A tyrosine sits on a helix of this target, near a leucine and a methionine, on a surface otherwise rich in acidic and polar side chains. The protein is a bacterial NifU N-terminal domain-containing protein, from a family involved in iron-sulfur cluster assembly.

Target sequence: MNKQDIQNDSLYREQLLEIYKNPSNRGSLASSSVKVTEKNAFCGDVVTLELEIENGVIKDVAFDGDACMVAIASSSLLTEEIKGKTVEEAGKITKEDLLEMLGVELTTSRVKCAILILEALQSALKQL

Starting design, an 88-residue minibinder: QSFLSEEERRAILRAIAEAFALVRIARLGGETEILRQLAYDVVERFTEFERNGERLSEEEQRRLRRRLKRQARLLRFARRKLARLAAQ

In silico complex, binder last:
């Protein structure tokens, strides 16, 4: 993290709060190719991810859940990122990639909340 | 694959242009300076990607793309924030 990223930390946290209040892709799909639910025993978060997949491309996504600000914001950002991508491209997204998308440093417990949606994605893609 | 789509490229360039347009007219001191610095950061990252992207490994391209998109997302947020302040 360079000096400018550190100087912008509060602005990134403010942005994440805005995303939490108005997340993209929250809800459910009318029909889905795969639906998974992941739970995190440490923070009590639960997220559900739905994907509509056609010809190896993620055509639509939805997530929902009972989860903390970091988990909801992370879910919003990840689902925006994968919409329109191939399942192969989505499968390449790492924990480090998702944390980079957030732009803030997190405590160990918050990292577990942030990656819950990625675990849901990985589980969903394994079912294909 | 690892490169920006045409849509992504246009969105980044639009974000840069809109930010500098607001910087030119806004008179809010520190908030204007924050936006200007963010816009320069995005220009620098975008230029680095355009100039050197093909020479990078697939992993490096992916990371640079994600960082660029994150910075552009913050730039758009900061512009909206400054615009709201300027409208008061």
């Amino acid at each position: 993290m360079n000096k400018q990223d550190i100087q912008n930390d509060s602005l990134y946290r403010e942005q994440l709060l805005e995303i939490y209040k108005n997340p993209s892709n929250r809800g459910s799909l009318a029909s889905s190719s795969v639906k998974v639910t992941e739970k995190n025993a440490f923070c009590g978060d639960v997220v559900t991810l739905e994907l509509e997949i056609e010809n190896g491309v993620i055509k639509d996504v939805a997530f929902d859940g009972d989860a903390c600000m970091v988990a909801i914001a992370s879910s919003s950002l990840l689902t925006e990122e994968i919409k329109g991508k191939t399942v192969e491209e989505a499968g390449k997204i790492t924990k480090e990639d998702l944390l980079e998308m957030l732009g803030v440093e997190l405590t160990t417990s918050r990292v577990k909340c942030a990656i819950l949606i990625l675990e849901a994605l990985q589980s969903a893609l394994k079912q294909l | 694959q690892s490169f920006l789509s045409e849509e992504e490229r246009r969105a980044i360039l639009r974000a840069i242009a809109e930010a500098f347009a607001l910087v030119r007219i806004a008179r809010l001191g520190g908030e204007t300076e924050i936006l200007r610095q963010l816009a320069y950061d995005v220009v620098e990252r975008f230029t680095e990607f355009e100039r050197n992207g093909e020479r990078l490994s697939e992993e490096e391209q992916r990371r640079l793309r994600r960082r660029l998109k994150r910075q552009a997302r913050l730039l758009r947020f900061a512009r909206r924030k400054l615009a709201r302040l300027a409208a008061q």

Every structure and every effect on binding described here comes from computation, with no experiment behind it. Each candidate is made from the best design so far, called the baseline, and compared with it.

Problem: What does L74Y, on the binder's third helix, do to the starting design?

Solution: Predicted affinity falls sharply. Leu74 nestles against the target's Asn8, Leu11 and Tyr12, whereas the tyrosine candidate cannot be placed reliably. A larger ring with a polar tip probably fits poorly in a space that suits leucine.

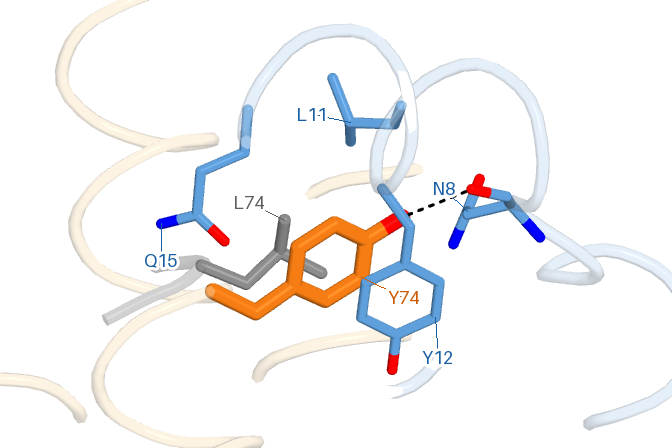
L74Y near the target's Asn8, Leu11, Tyr12 and Gln15, with the old side chain gray, the new one orange and target residues blue. Dashes in these pictures mark polar contacts in a single prediction; the text counts only contacts that most of the models share.

Problem: How does Q71L, on the same helix, fare?

Solution: It scores below the baseline. Gln71 only grazes the target's Tyr12, yet with leucine the binding arrangement becomes uncertain. So faint a contact does little to explain the loss.

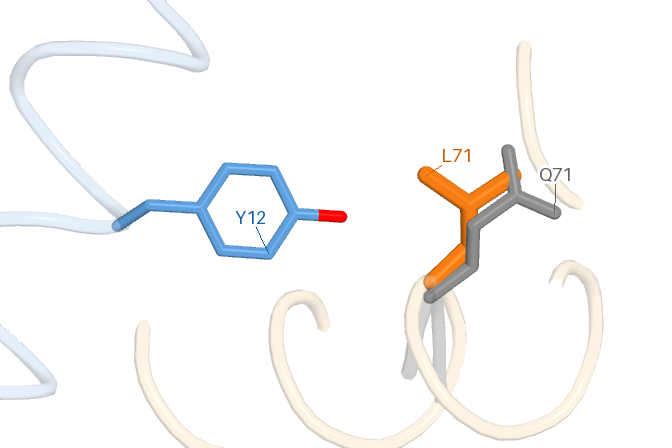
Q71L beside the target's Tyr12.

Problem: What happens when D41N removes a negative charge from the binder's second helix?

Solution: The prediction hardly moves, and the baseline stands. Asn41 hydrogen-bonds to the target's Gln4 as Asp41 does, and also rests against it. That bond apparently needs no charge.

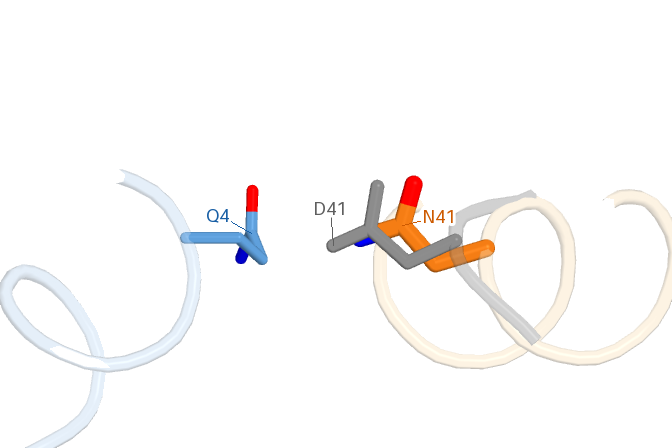
D41N beside the target's Gln4.

Problem: What about Q37R, one turn earlier on that helix?

Solution: This change is predicted to strengthen binding greatly, and it enters the baseline. Gln37 merely brushes the target's Gln4, while the longer arginine reaches Asn8 and hydrogen-bonds to it. Extra positive charge may also suit this acidic surface.

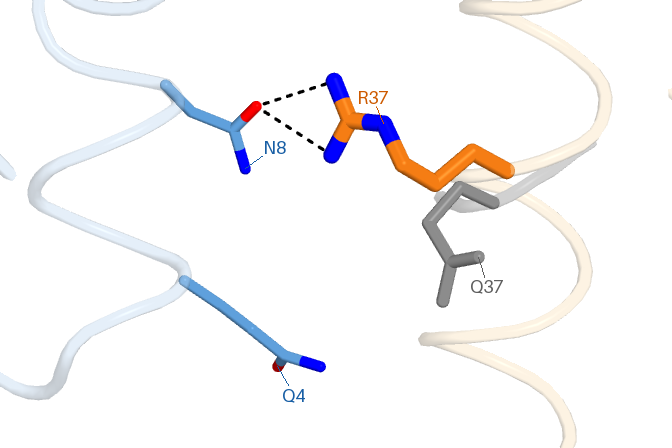
Q37R with the target's Gln4 and Asn8.

Problem: How does lysine compare with arginine in R70K, on the third helix?

Solution: The two score about level, so arginine stays. Arg70 forms salt bridges with the target's Asp5 and Glu100, hydrogen-bonds to Tyr12 and the Glu100 backbone, and lies against Tyr12, Glu100, Met101 and Gly103. Lysine keeps the bridges and most of the packing but gives up those hydrogen bonds, while the binder's Arg45 and Gln71 gain bonds to the target's Gln4. A long, positive side chain may be what counts.

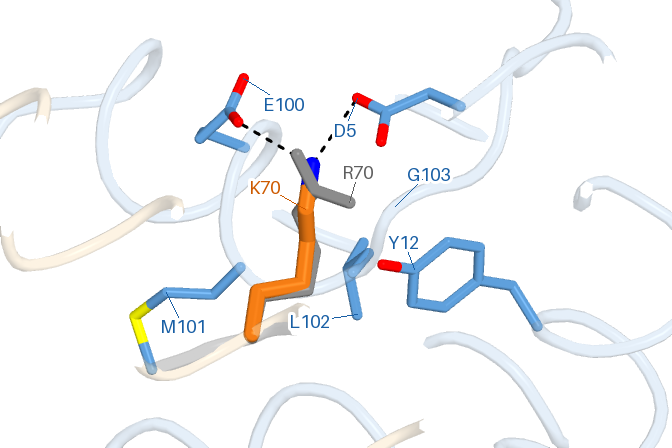
R70K among the target's Asp5, Tyr12, Glu100 and Met101.

Problem: What follows when F77A trims a third-helix side chain to a methyl group?

Solution: The candidate comes out far behind in the prediction. Phe77 spreads across the target's Leu11, Glu14, Gln15 and Glu18, and with alanine no dependable complex emerges. The ring likely covers helix surface that a methyl cannot reach.

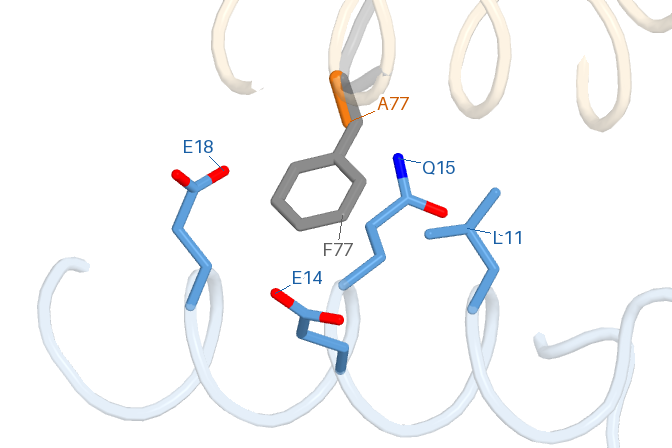
F77A laid onto the earlier design's pose, with the target's Leu11, Glu14, Gln15 and Glu18.

Problem: What does an acid do at binder position 71, in Q71E?

Solution: Predicted affinity rises, and the change is carried forward. Gln71 has only glancing contact with the target's Gln4 and Tyr12. Glu71 sits near the target's Asp5, a pairing that would ordinarily repel, so its own contacts do not explain the gain. The binder's Arg45 does acquire a hydrogen bond to the target's Gln4, which may contribute.

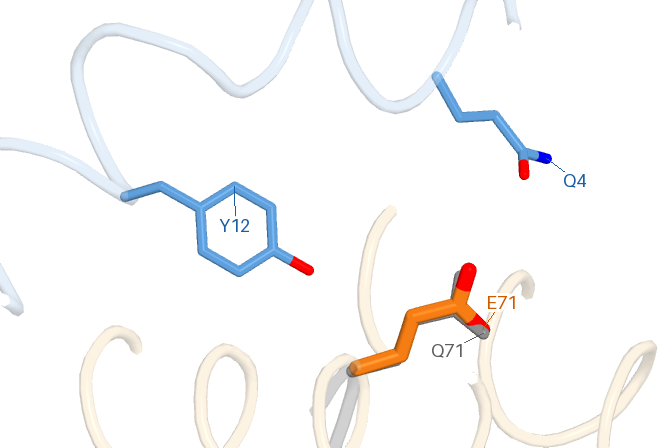
Q71E near the target's Gln4 and Tyr12.

Problem: How does a branched hydrophobic residue serve in F77V?

Solution: It scores far below the baseline. The model finds no convincing placement to replace the one in which Phe77 covers the target's helix from Leu11 to Glu18. Taken with alanine, this suggests that hydrophobicity without breadth is insufficient.

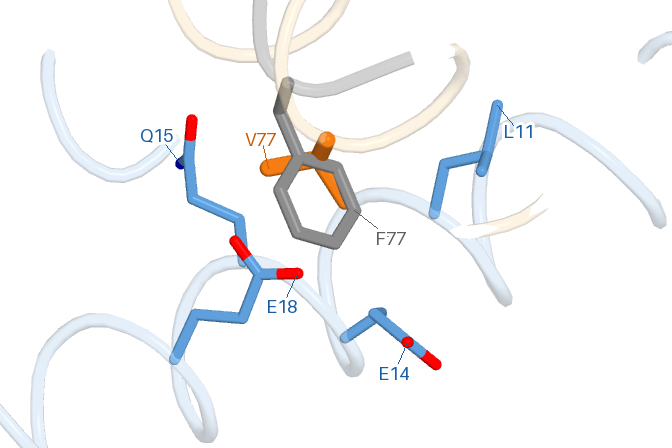
F77V with the target's Leu11, Glu14, Gln15 and Glu18.

Problem: What is the effect of R73L, also on the third helix?

Solution: It is predicted to weaken binding severely. Arg73 hydrogen-bonds to the target's Gln15 through both side chain and backbone, bonds to the Met101 backbone, and leans on Gln15 and Leu77. The leucine candidate has no trustworthy docked structure, plausibly because its side chain is shorter and cannot donate hydrogen bonds.

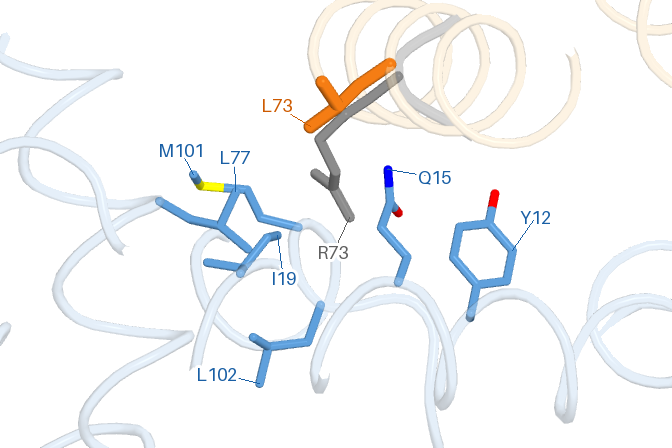
R73L laid onto the earlier design's pose, with the target's Tyr12, Gln15, Leu77 and Met101.

Problem: Where does F77P leave the design?

Solution: Predicted affinity drops steeply. The complex is again poorly defined without the ring that spans the target's Leu11, Glu14, Gln15 and Glu18. Proline can also bend a helix, but alanine and valine suggest that losing the ring is enough.

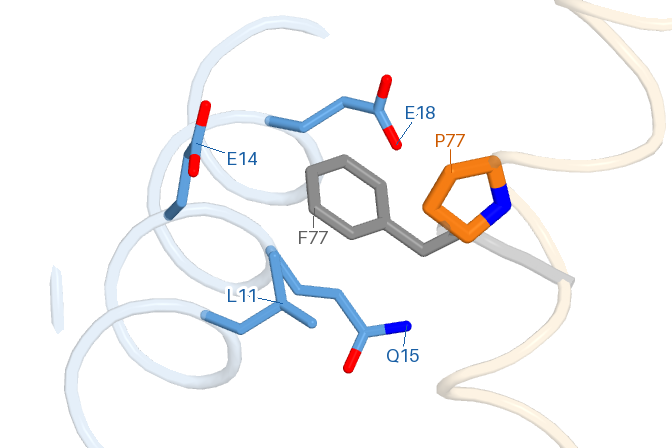
F77P laid onto the earlier design's pose, with the target's Leu11, Glu14, Gln15 and Glu18.

Problem: What happens when R67K and R70A arrive together on the third helix?

Solution: The pair lands far behind in the prediction. Arg67 hydrogen-bonds to the target's Asn2 and pairs with Asp5, while Lys67 simply rests on Glu100. Ala70 loses arginine's salt bridges and hydrogen bonds, retaining only a faint touch on the target's Tyr12, Glu100 and Met101. Lost charge pairing is a likely cause, though the two changes cannot be weighed separately.

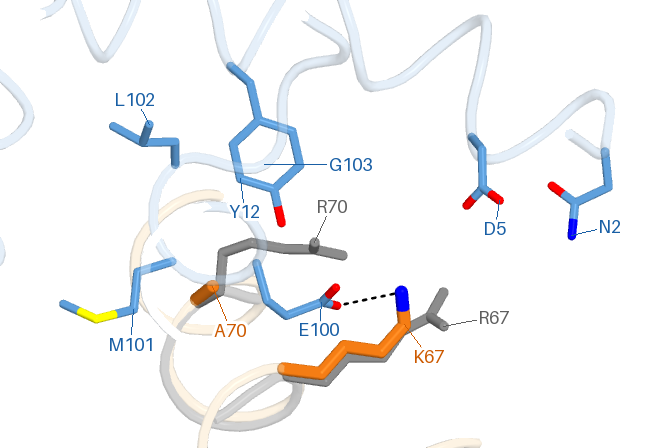
R67K and R70A with the target's Asn2, Asp5, Tyr12, Glu100 and Met101.

Problem: How does A78E, further along that helix, compare?

Solution: Predicted binding is essentially unchanged, and alanine remains. Ala78 skims the target's Leu11, whereas Glu78 lies near the similarly charged Glu14. The binder's Arg80 and Arg84 also lose their salt bridges to the target's Glu18, apparently at little net cost.

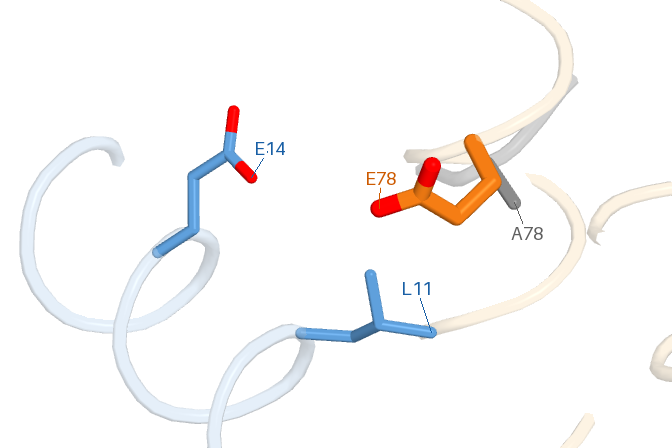
A78E near the target's Leu11 and Glu14.

Problem: What does R84N do near the binder's C-terminus?

Solution: It scores on a par with the baseline and is not kept. Arg84 pairs with the target's Glu18, while asparagine makes no lasting contact. This peripheral salt bridge seems dispensable.

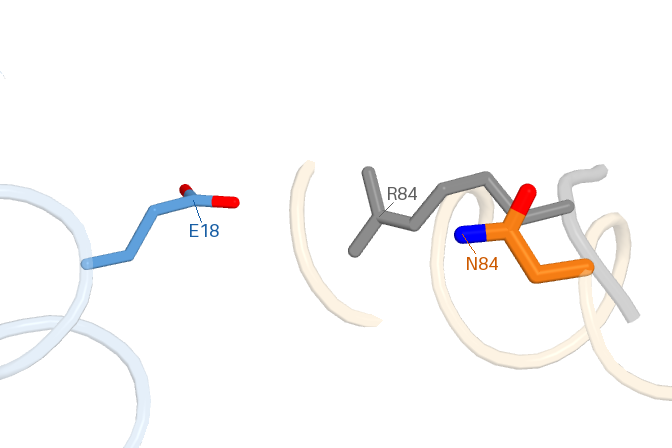
R84N near the target's Glu18.

Problem: What comes of combining R62K and R70H on the third helix?

Solution: Predicted affinity falls a long way. Lys62 drops the salt bridge that Arg62 makes with the target's Asp97. His70 still lies against the target's Glu100 and Met101 but, being shorter and mostly neutral, forms none of arginine's polar links. The binder's Arg66 gains a bridge to Glu100, while its Arg37, Asp41 and Arg45 lose their hydrogen bonds to the target. Either change could be responsible.

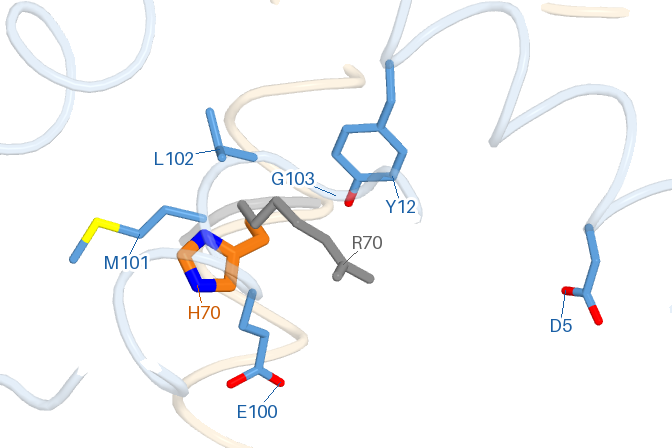
R70H with the target's Asp5, Tyr12, Glu100 and Met101.

Problem: How do R66I and A78V, both on the third helix, perform together?

Solution: They come out ahead in the prediction, and both join the baseline. Ile66 gives up arginine's salt bridge to the target's Asp97 but packs against Asp97, Met101 and now Glu100. Val78 settles onto the target's Leu11, which alanine scarcely reaches. The binder's Glu58, Arg62 and Arg63 also gain packing on the target's Lys92, Asp97 and Glu96, respectively. A closer fit may explain the gain, but neither change is tested alone.

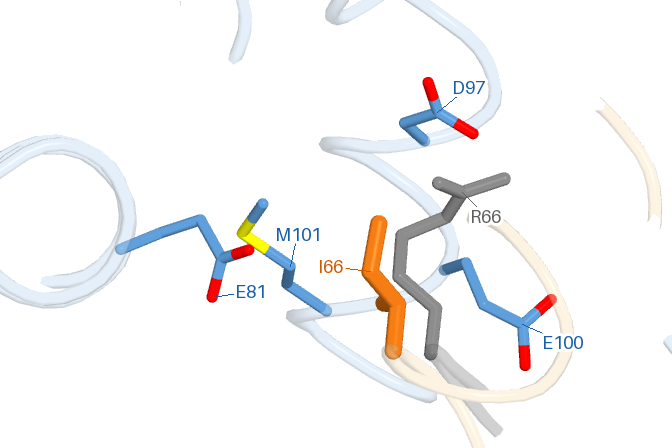
R66I with the target's Glu81, Asp97, Glu100 and Met101.

Problem: What does exchanging positive side chains in K81R achieve, late in the third helix?

Solution: The prediction holds steady, so lysine is retained. Both residues form a salt bridge with the target's Glu14, although only lysine also packs against it. Either seems able to supply the charge.

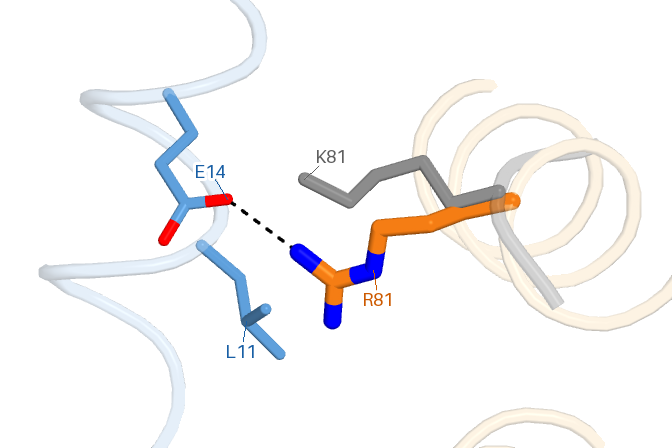
K81R near the target's Leu11 and Glu14.

Problem: What about Q1S, in the binder's N-terminal loop?

Solution: It makes no real difference to predicted affinity and is left out. Neither glutamine nor serine stays in touch with the target.

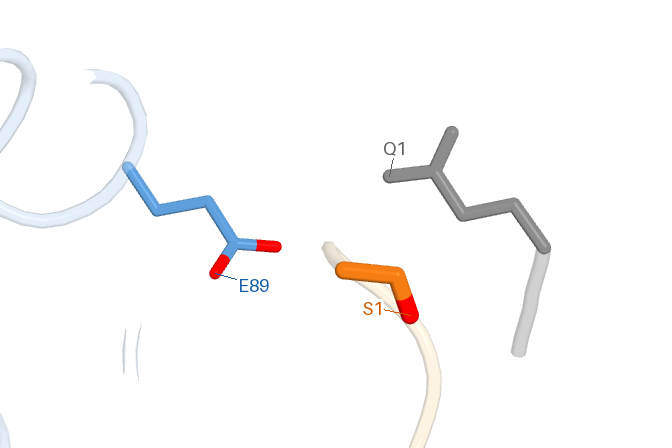
Q1S with the target's Glu89, the old binder laid onto the new pose.

The best design carries Q37R, R66I, Q71E and A78V. It scores far above the start, and its interface is modelled with confidence.

Final sequence: QSFLSEEERRAILRAIAEAFALVRIARLGGETEILRRLAYDVVERFTEFERNGERLSEEEQRRLRIRLKREARLLRFVRRKLARLAAQ

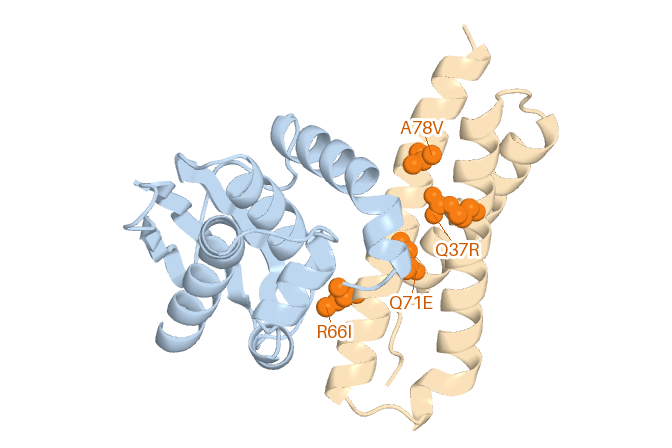
The final complex, with the target pale blue, the binder pale orange and side chains that differ from the start as orange spheres.

For this target, the predictions favor a helix with a hydrophobic patch flanked by long, positive side chains. The patch calls for leucine at binder position 74, against the target's Leu11 and Tyr12, and a broad phenylalanine ring at 77, over Glu14, Gln15 and Glu18. Binder position 73 favors arginine, bonding to the target's Gln15 and Met101 backbone, and 70 takes arginine or lysine between the target's Asp5 and Glu100. From the second helix, the binder's Arg37 reaches the target's Asn8 and brings the largest predicted gain.

Around that core, the predictions favor glutamate at binder position 71, for unclear reasons, and isoleucine at 66 together with valine at 78. Binder positions 1, 41, 81 and 84 tolerate the changes tried. The choices to avoid are tyrosine at 74, small residues or proline at 77, and leucine at 71 or 73. Alanine or histidine at 70 also looks risky, though each appears only alongside another change.